Side-chain replacements in a minibinder against Comamonas thioredoxin

The binder covers a surface of Comamonas thioredoxin that runs from the tryptophan, cysteine and proline of the active-site motif, past a second tryptophan, to a glycine- and proline-containing loop edged with charged residues.

Target sequence: MPFATAFTDPAPSPEDLADLPGTVAVEFGVDWCPHCQGAQPLLREALQDRRDITHIKIEDGPGRKLGRHFKVKLWPTLVVLRNGEEIGRVTRPQSAQEVEEQLPVGI

Starting binder, 91 residues: DLELTPRNEKLVDEMVKFFEEQGASGDIKKLFERYSKYGKKMEKLFKEFMERLGMSPKEFDKLFKSMSKKQRREFVSKMLKRIIKGIIEDQ

The two are predicted to dock like this:
Amino acid sequence: MPFATAFTDPAPSPEDLADLPGTVAVEFGVDWCPHCQGAQPLLREALQDRRDITHIKIEDGPGRKLGRHFKVKLWPTLVVLRNGEEIGRVTRPQSAQEVEEQLPVGI
Amino acid sequence: DLELTPRNEKLVDEMVKFFEEQGASGDIKKLFERYSKYGKKMEKLFKEFMERLGMSPKEFDKLFKSMSKKQRREFVSKMLKRIIKGIIEDQ
């Protein structure tokens, strides 16, 4: 799947995420957050060639239920799911390697 | 998209002034309470917002000072809109 550059709106439900096949990487943040901006090249490096992973960008903040469901505490946070079950997460990655360590091994 | 009331537009202007004069370490509680009966809830959501943003007060103040007057107002307006949406959702 291509690297997501735009927020998905409306946000999917947890059930919608569970219905997606394979691995889903859900990125929580806001576009005006400097940490989120700085992480974009790292996330791209880790994700852009992973055709086996669905990448979804979700805006978070007060009133946003999906971020609360996953207990997101800092931006950005990438939550890695398989069949709706969290298998990894990385918060404020400082390298593509930190992101890659939370992803399943490629086929 | 949420459209701010004239009262909340004035609150945006006061929040910009607050950040310019007192910085992110200042006590914003009284400002919210002056402008809304939901002032305590606004302060709680503001603190949650700042926690998720993940910047120290010093880092935030540096960033805010680097912004133009227009950018400061836009940043604060987006923050307040998110806080108000959070209040509406909790009702």
């Amino acid at each position: 799947m291509p690297f997501a550059t735009a927020f998905t709106d409306p946000a999917p439900s947890p059930e919608d995420l569970a219905d997606l096949p394979g691995t889903v990487a859900v990125e929580f943040g806001v576009d005006w957050c400097p940490h989120c901006q700085g992480a974009q090249p790292l996330l791209r490096e880790a994700l852009q060639d992973r055709r086996d992973i669905t990448h979804i960008k979700i805006e978070d903040g007060p009133g946003r239920k999906l971020g609360r469901h996953f207990k997101v505490k800092l931006w950005p946070t990438l939550v890695v799911l398989r069949n709706g079950e969290e298998i990894g997460r990385v918060t404020r990655p400082q390298s593509a390697q930190e992101v890659e360590e939370q992803l399943p091994v490629g086929i | 998209d949420l459209e701010l009331t004239p009262r909340n537009e004035k609150l945006v202007d006061e929040m910009v002034k607050f950040f310019e004069e007192q910085g992110a370490s200042g006590d914003i509680k009284k400002l919210f309470e002056r402008y809304s009966k939901y002032g305590k809830k606004m302060e709680k959501l503001f603190k949650e917002f700042m926690e998720r943003l993940g910047m120290s007060p010093k880092e935030f103040d540096k960033l805010f000072k680097s912004m133009s007057k227009k950018q400061r107002r836009e940043f604060v307006s987006k923050m307040l809109k998110r806080i108000i949406k959070g209040i509406i959702e909790d009702q």

All structures and outcomes here are computed from predictions of the interface, and none is measured.

At the start, the binder's third helix lays Phe49, Arg52 and Leu53 across target Trp32, Cys33 and Trp75. The next loop and fourth helix cover target Pro34, while the fifth helix reaches target Trp32 and the loop around Pro62. Each variant is made from the reference, the best binder so far, and compared with it.

1. Versus the starting reference, the phenylalanine 49 to aspartate variant is predicted to be about as good a binder. The third-helix ring lies against target Trp32 and Trp75, whereas aspartate meets Pro62 and Trp75. Binder Met50 comes into contact with target Trp32, which may make up for the missing ring. The reference stays.

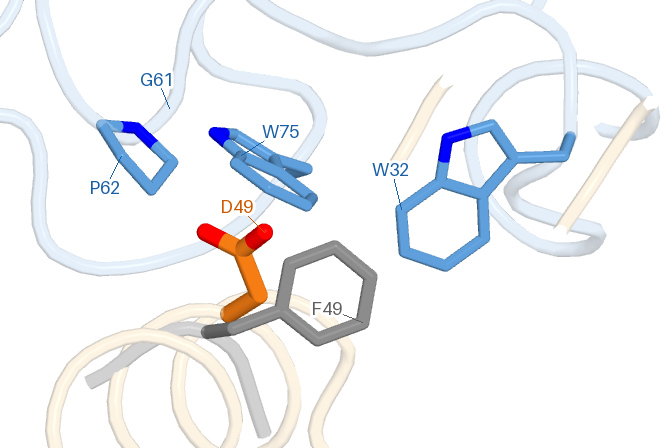
Phenylalanine 49 to aspartate, with the old side chain gray, the new one orange, and target Trp32, Gly61, Pro62 and Trp75 blue. The close-ups each come from a single predicted structure, whose polar contacts are dashed; some don't hold up in repeat predictions, and the text doesn't count them.

2. Predicted engagement of the target by the leucine 53 to phenylalanine variant persists essentially unchanged. Leucine rests on target Cys33 and Trp75 from the end of the third helix. The phenylalanine cannot be placed reliably, so contacts offer no explanation, and leucine is retained.

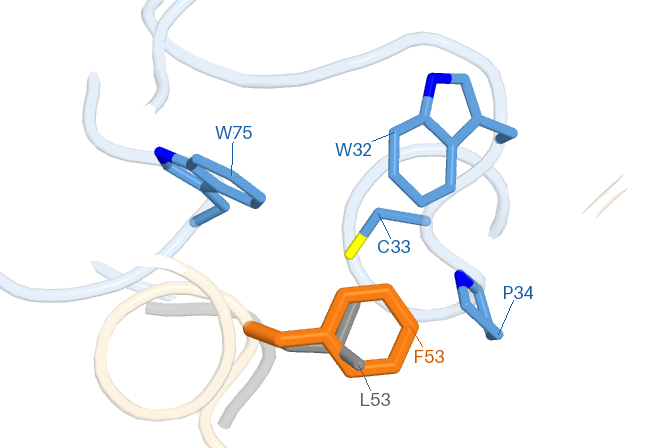
Leucine 53 to phenylalanine, beside target Trp32, Cys33, Pro34 and Trp75.

3. What leucine 63 to tyrosine does is boost predicted binding greatly. Both side chains reach from the fourth helix to target Pro34, and elsewhere binder Arg52 is no longer near the like charge of target Arg68. Aromatic rings stack well against proline, which plausibly contributes to the gain. This variant becomes the reference.

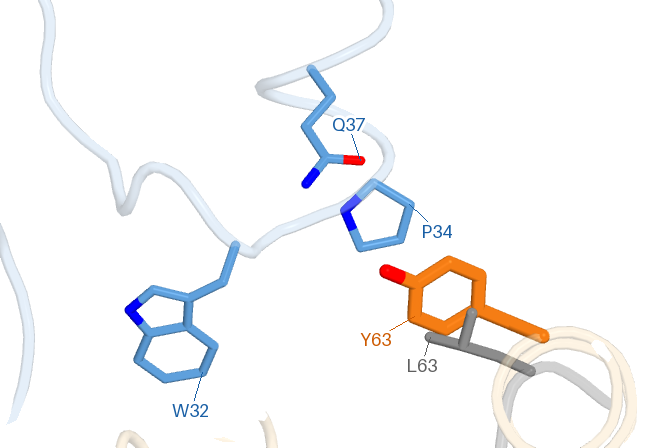
Leucine 63 to tyrosine, with target Trp32, Pro34 and Gln37.

4. Phenylalanine 75 to methionine yields a binder expected to grip the target more firmly. This fifth-helix position touches target Trp32 either way. Binder Leu53 now reaches that tryptophan and binder Tyr63 hydrogen-bonds to its backbone, though binder Lys78 leaves it; binder Phe49 also gains target Pro62. A flexible methionine may let its neighbors settle closer, and it is carried forward.

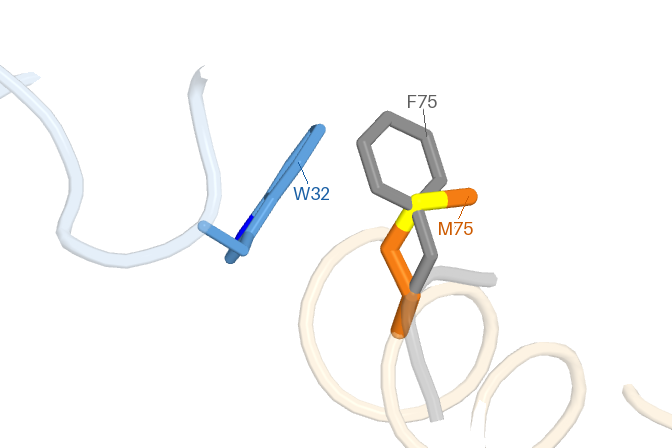
Phenylalanine 75 to methionine, next to target Trp32.

5. Computed affinity following arginine 82 to histidine turns out much lower. From the fifth helix, arginine lies along target Gly61, Pro62 and Arg64 and hydrogen-bonds to the Pro62 backbone. Histidine instead touches target Glu59 and bonds to the Asp60 backbone. In this setting the shorter side chain seems to cover too little of the loop, and arginine stays.

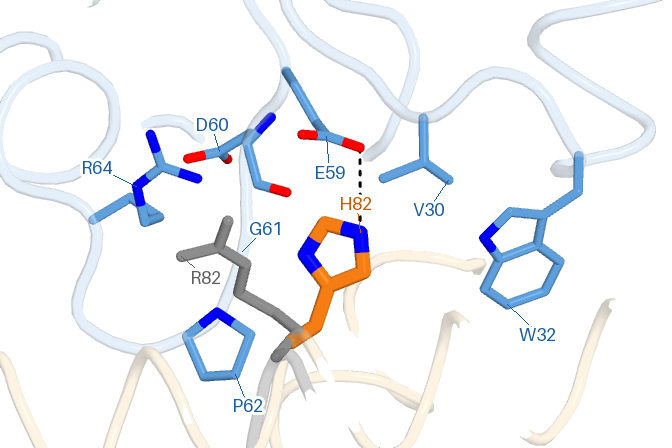
Arginine 82 to histidine, with target Glu59, Asp60, Gly61, Pro62 and Arg64.

6. When phenylalanine 49 to histidine and glutamate 51 to arginine are introduced into the reference, modelled binding declines. Histidine keeps the contacts with target Trp32, Pro62 and Trp75, and binder position 51 only grazes target Lys73 and Leu74 in either form. The contacts leave the decline unexplained, although added positive charge near that lysine could be unfavorable. Neither replacement is kept.

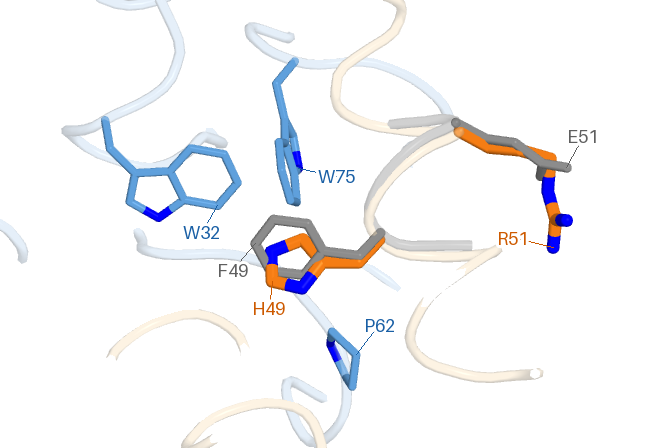
Phenylalanine 49 to histidine and glutamate 51 to arginine, with target Trp32, Pro62 and Trp75.

7. Versus the reference, the variant combining phenylalanine 49 to arginine, glutamate 51 to lysine and tyrosine 63 to isoleucine is predicted to be much the weaker binder. It removes the rings that meet target Trp32, Pro34, Pro62 and Trp75, and makes the third helix more positive. Either change could hurt, but the new arrangement is too uncertain to interpret. All three are dropped.

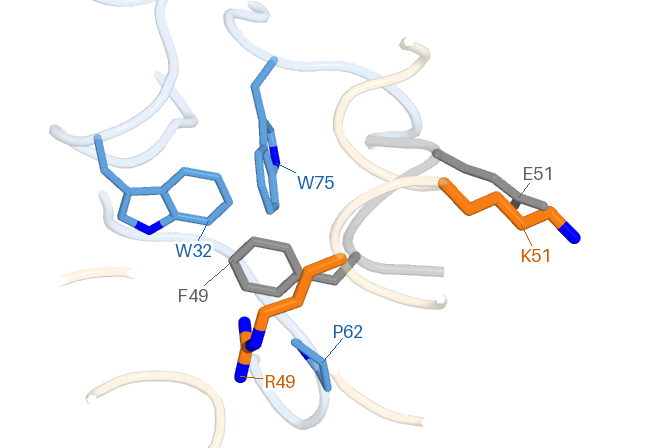
Phenylalanine 49 to arginine and glutamate 51 to lysine, with target Trp32, Pro62 and Trp75.

8. With leucine 45 to isoleucine, glycine 54 to isoleucine and glutamate 89 to aspartate, predicted engagement of the target wanes sharply. In the reference, the leucine touches target Pro62, the glutamate touches target Gly63, and the loop glycine skims target His35, Leu74 and Arg92. A branched side chain may not fit that turn, but no dependable structure emerges and no replacement is isolated. The reference stands.

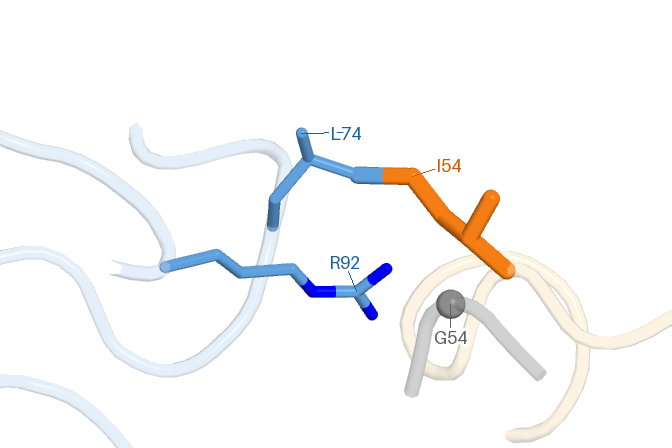
Glycine 54 to isoleucine, near target Leu74 and Arg92.

9. Isoleucine 83 to phenylalanine basically leaves predicted binding as it is. The fifth-helix isoleucine hardly reaches target Pro62, while the larger ring rests against it. The added contact brings no evident benefit, and the replacement is not adopted.

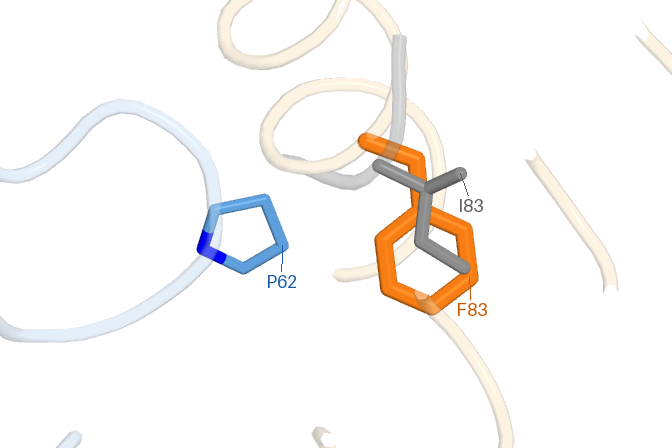
Isoleucine 83 to phenylalanine, beside target Pro62.

10. Isoleucine 83 to glutamine yields a binder modelled to hold the target less firmly. Glutamine also just brushes target Pro62, but binder Arg52 loses a hydrogen bond to the target Val72 backbone, and binder Glu89 leaves target Gly63. Since phenylalanine is tolerated, a hydrophobic residue here may help position the binder's helices. Isoleucine remains.

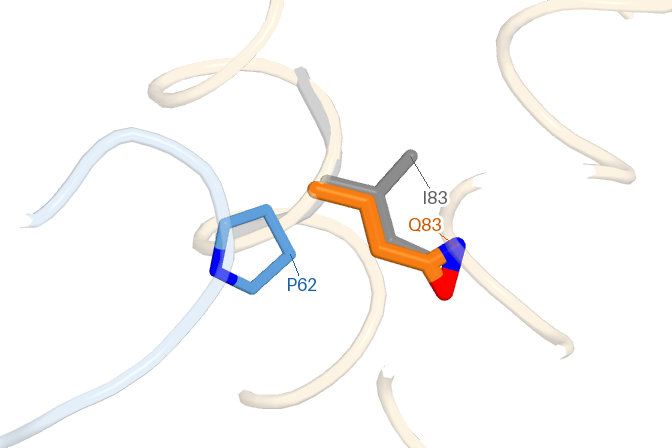
Isoleucine 83 to glutamine, beside target Pro62.

11. Predicted affinity following methionine 55 to phenylalanine comes out lower. The loop methionine lies on target Pro34, and the ring keeps that contact while adding target His35. Nothing in these contacts accounts for the loss, a reminder that touching more of the target need not help. Methionine is retained.

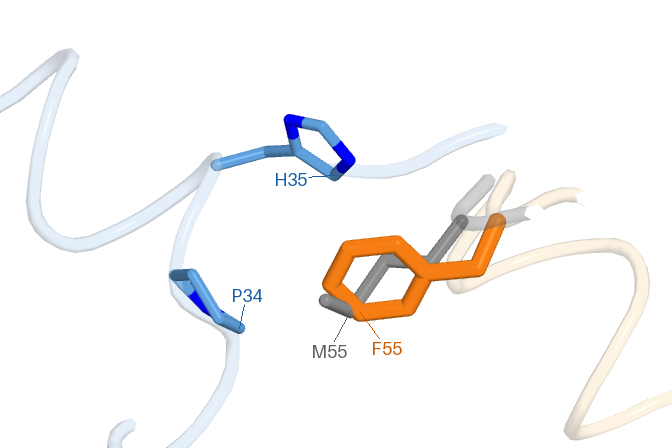
Methionine 55 to phenylalanine, with target Pro34 and His35.

12. When leucine 45 to tyrosine and glutamate 89 to alanine enter the reference, computed binding improves. Tyrosine takes over the third helix's contact with target Pro62, alanine largely withdraws from target Gly63, and binder Lys78 returns to target Trp32. Another pairing of an aromatic ring with proline is a plausible cause, but the two effects cannot be separated. Both replacements are carried forward.

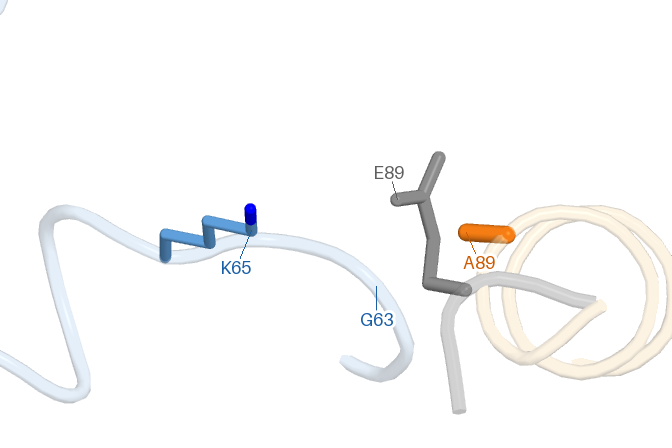
Glutamate 89 to alanine, near target Gly63 and Lys65.

13. Versus this updated reference, the arginine 82 to histidine variant is predicted to be a far weaker binder. Arginine here forms a salt bridge with target Glu59 as well as lying along target Gly61, Pro62 and Arg64. Histidine touches and hydrogen-bonds to the glutamate alone. Reduced coverage of the loop again seems the likely cost, and the reference is unchanged.

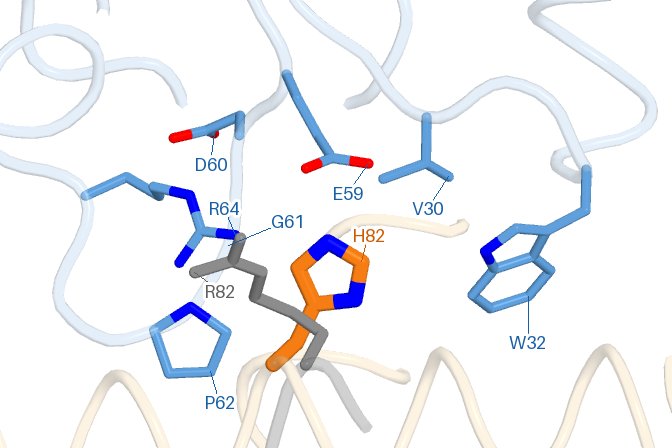
Arginine 82 to histidine, with target Glu59, Gly61, Pro62 and Arg64.

14. With tyrosine 45 to aspartate and arginine 82 to lysine, modelled engagement of the target falls steeply. Aspartate still meets target Pro62, but offers it no ring. Lysine keeps the salt bridge to target Glu59 and reaches Val30, while giving up Gly61, Pro62 and Arg64. Both replacements may loosen the hold on this loop, despite a new salt bridge from binder Glu48 to target Arg68. Neither is kept.

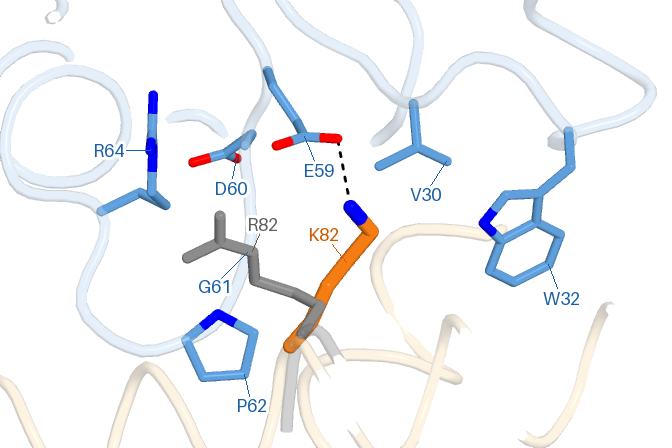
Arginine 82 to lysine, with target Val30, Glu59, Gly61, Pro62 and Arg64.

15. What phenylalanine 49 to aspartate, methionine 75 to phenylalanine and arginine 82 to histidine do together is boost predicted binding. Histidine gives up arginine's salt bridge and its contact with target Pro62, but nestles among target Val30, Trp32, Glu59, Gly61, Arg64 and Trp75, with backbone hydrogen bonds involving Asp60 and Arg64. Aspartate keeps both target tryptophans, and the restored phenylalanine stays on target Trp32. Taken singly in earlier backgrounds, none of these residues is an improvement, so they appear to cooperate, perhaps because the small aspartate leaves room for histidine to seat. All three pass into the reference.

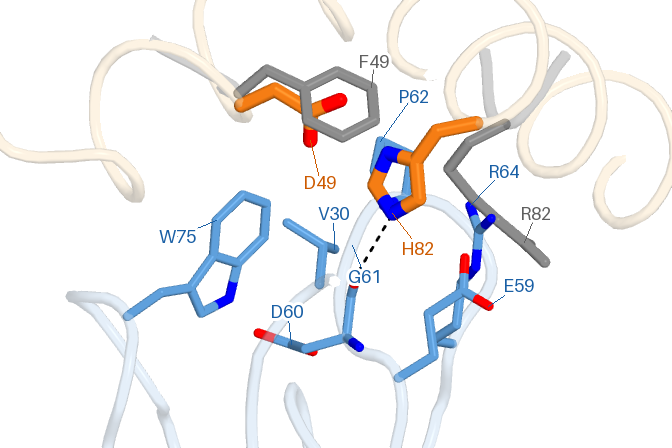
Arginine 82 to histidine and phenylalanine 49 to aspartate, with target Val30, Glu59, Asp60, Gly61, Arg64 and Trp75.

16. Tyrosine 63 to phenylalanine yields a binder expected to grip the target about as firmly. Either ring sits on target Pro34. The hydroxyl thus looks dispensable here, supporting the inference that the ring supplies the advantage over leucine. Tyrosine stays.

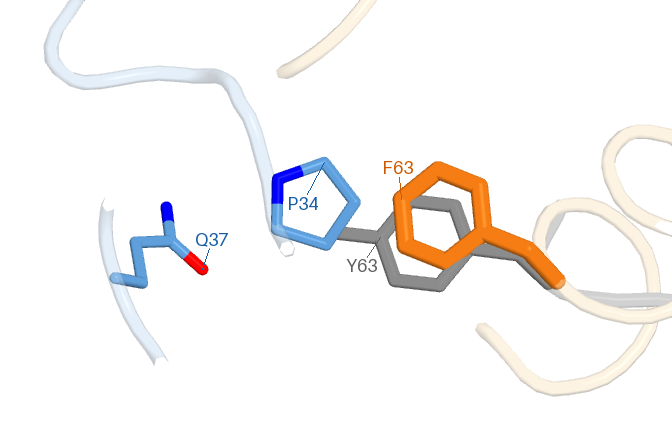
Tyrosine 63 to phenylalanine, with target Pro34 and Gln37.

17. Computed affinity following phenylalanine 75 to tryptophan turns out essentially unchanged. The binder's new indole keeps the contact with target Trp32 and adds a hydrogen bond to its backbone. That bond may only repay the cost of shedding water, and phenylalanine is retained.

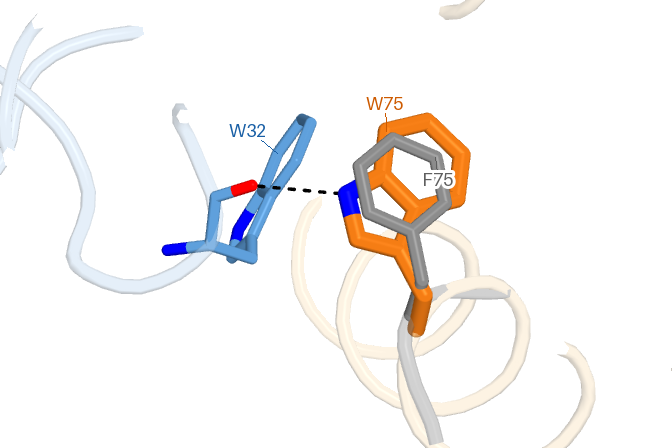
Binder phenylalanine 75 to tryptophan, next to target Trp32.

18. When leucine 53 to isoleucine is introduced, predicted binding holds steady. Both isomers touch target Trp32, Cys33 and Trp75, and isoleucine adds backbone hydrogen bonds to target His35 and Arg92. With phenylalanine also tolerated earlier, this site seems to accept several hydrophobic shapes. Leucine remains.

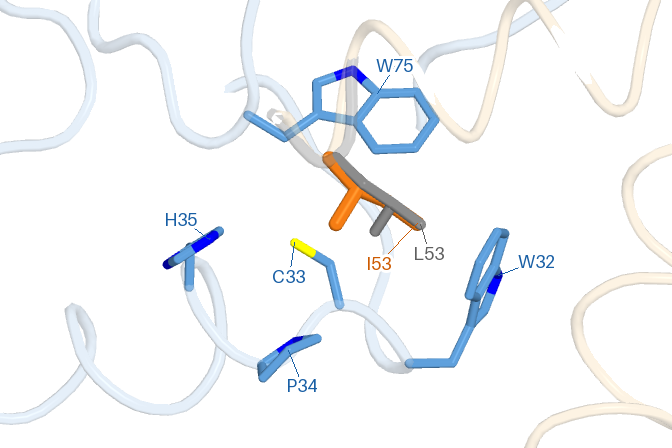
Leucine 53 to isoleucine, with target Trp32, Cys33, His35 and Trp75.

19. Versus the reference, the variant with arginine 52 to glutamate, methionine 55 to tyrosine and lysine 85 to aspartate is predicted to bind about equally well. Glutamate turns a salt bridge with target Asp60 into a meeting of like charges, but preserves the backbone-to-backbone hydrogen bond with target Trp75. Tyrosine adds target His35 to the Pro34 contact, aspartate removes a positive charge beside target Arg64, and binder Glu48 pairs with target Arg68. Gains and losses may cancel, and the reference stands.

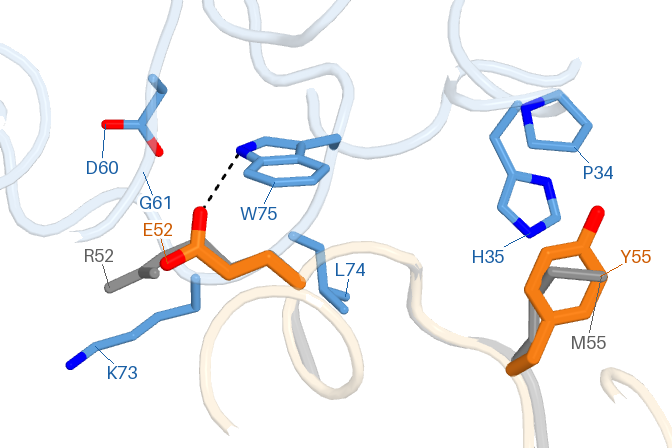
Arginine 52 to glutamate and methionine 55 to tyrosine, with target Pro34, His35, Asp60 and Trp75.

The best design overall is variant 15, which has a confidently modelled interface and is predicted to bind far better than the start. It differs from the starting binder by Tyr45, Asp49, Tyr63, His82 and Ala89.

Final sequence: DLELTPRNEKLVDEMVKFFEEQGASGDIKKLFERYSKYGKKMEKYFKEDMERLGMSPKEFDKYFKSMSKKQRREFVSKMLKHIIKGIIADQ

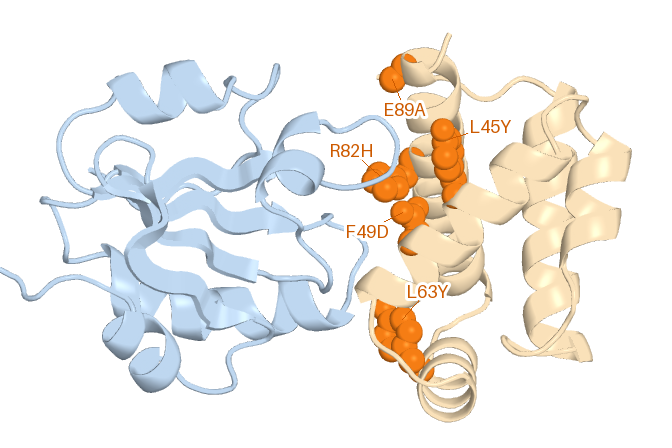
The whole final complex, with the target pale blue, the binder pale orange and the side chains that differ from the start as orange spheres.

Against this target, the predictions favor nonpolar cover for the exposed prolines and tryptophans. The clearest preference is an aromatic ring at binder position 63, tyrosine or phenylalanine, on target Pro34. Binder Tyr45 on target Pro62 is also favored, though the evidence comes only in company with binder Ala89. Around target Trp32 and Trp75, binder position 53 accepts leucine, isoleucine or phenylalanine, and binder position 75 suits a large hydrophobic residue whose best identity depends on its neighbors.

Binder position 82 fares best when it lies broadly against the target loop from Glu59 to Arg64. Arginine achieves this, while histidine does so only alongside binder Asp49 and an aromatic residue at 75, so these are best moved as a set. Binder position 52 supplies a backbone hydrogen bond to target Trp75 that survives charge reversal.

The predictions argue against histidine at binder position 82 without those partners, glutamine in place of a hydrophobic residue at 83, and phenylalanine at 55. More tentatively, because these appear only in combinations, they also disfavor positive charge at 49 and 51, a bulky residue in place of glycine 54, aspartate at 45, isoleucine at 63 and lysine at 82.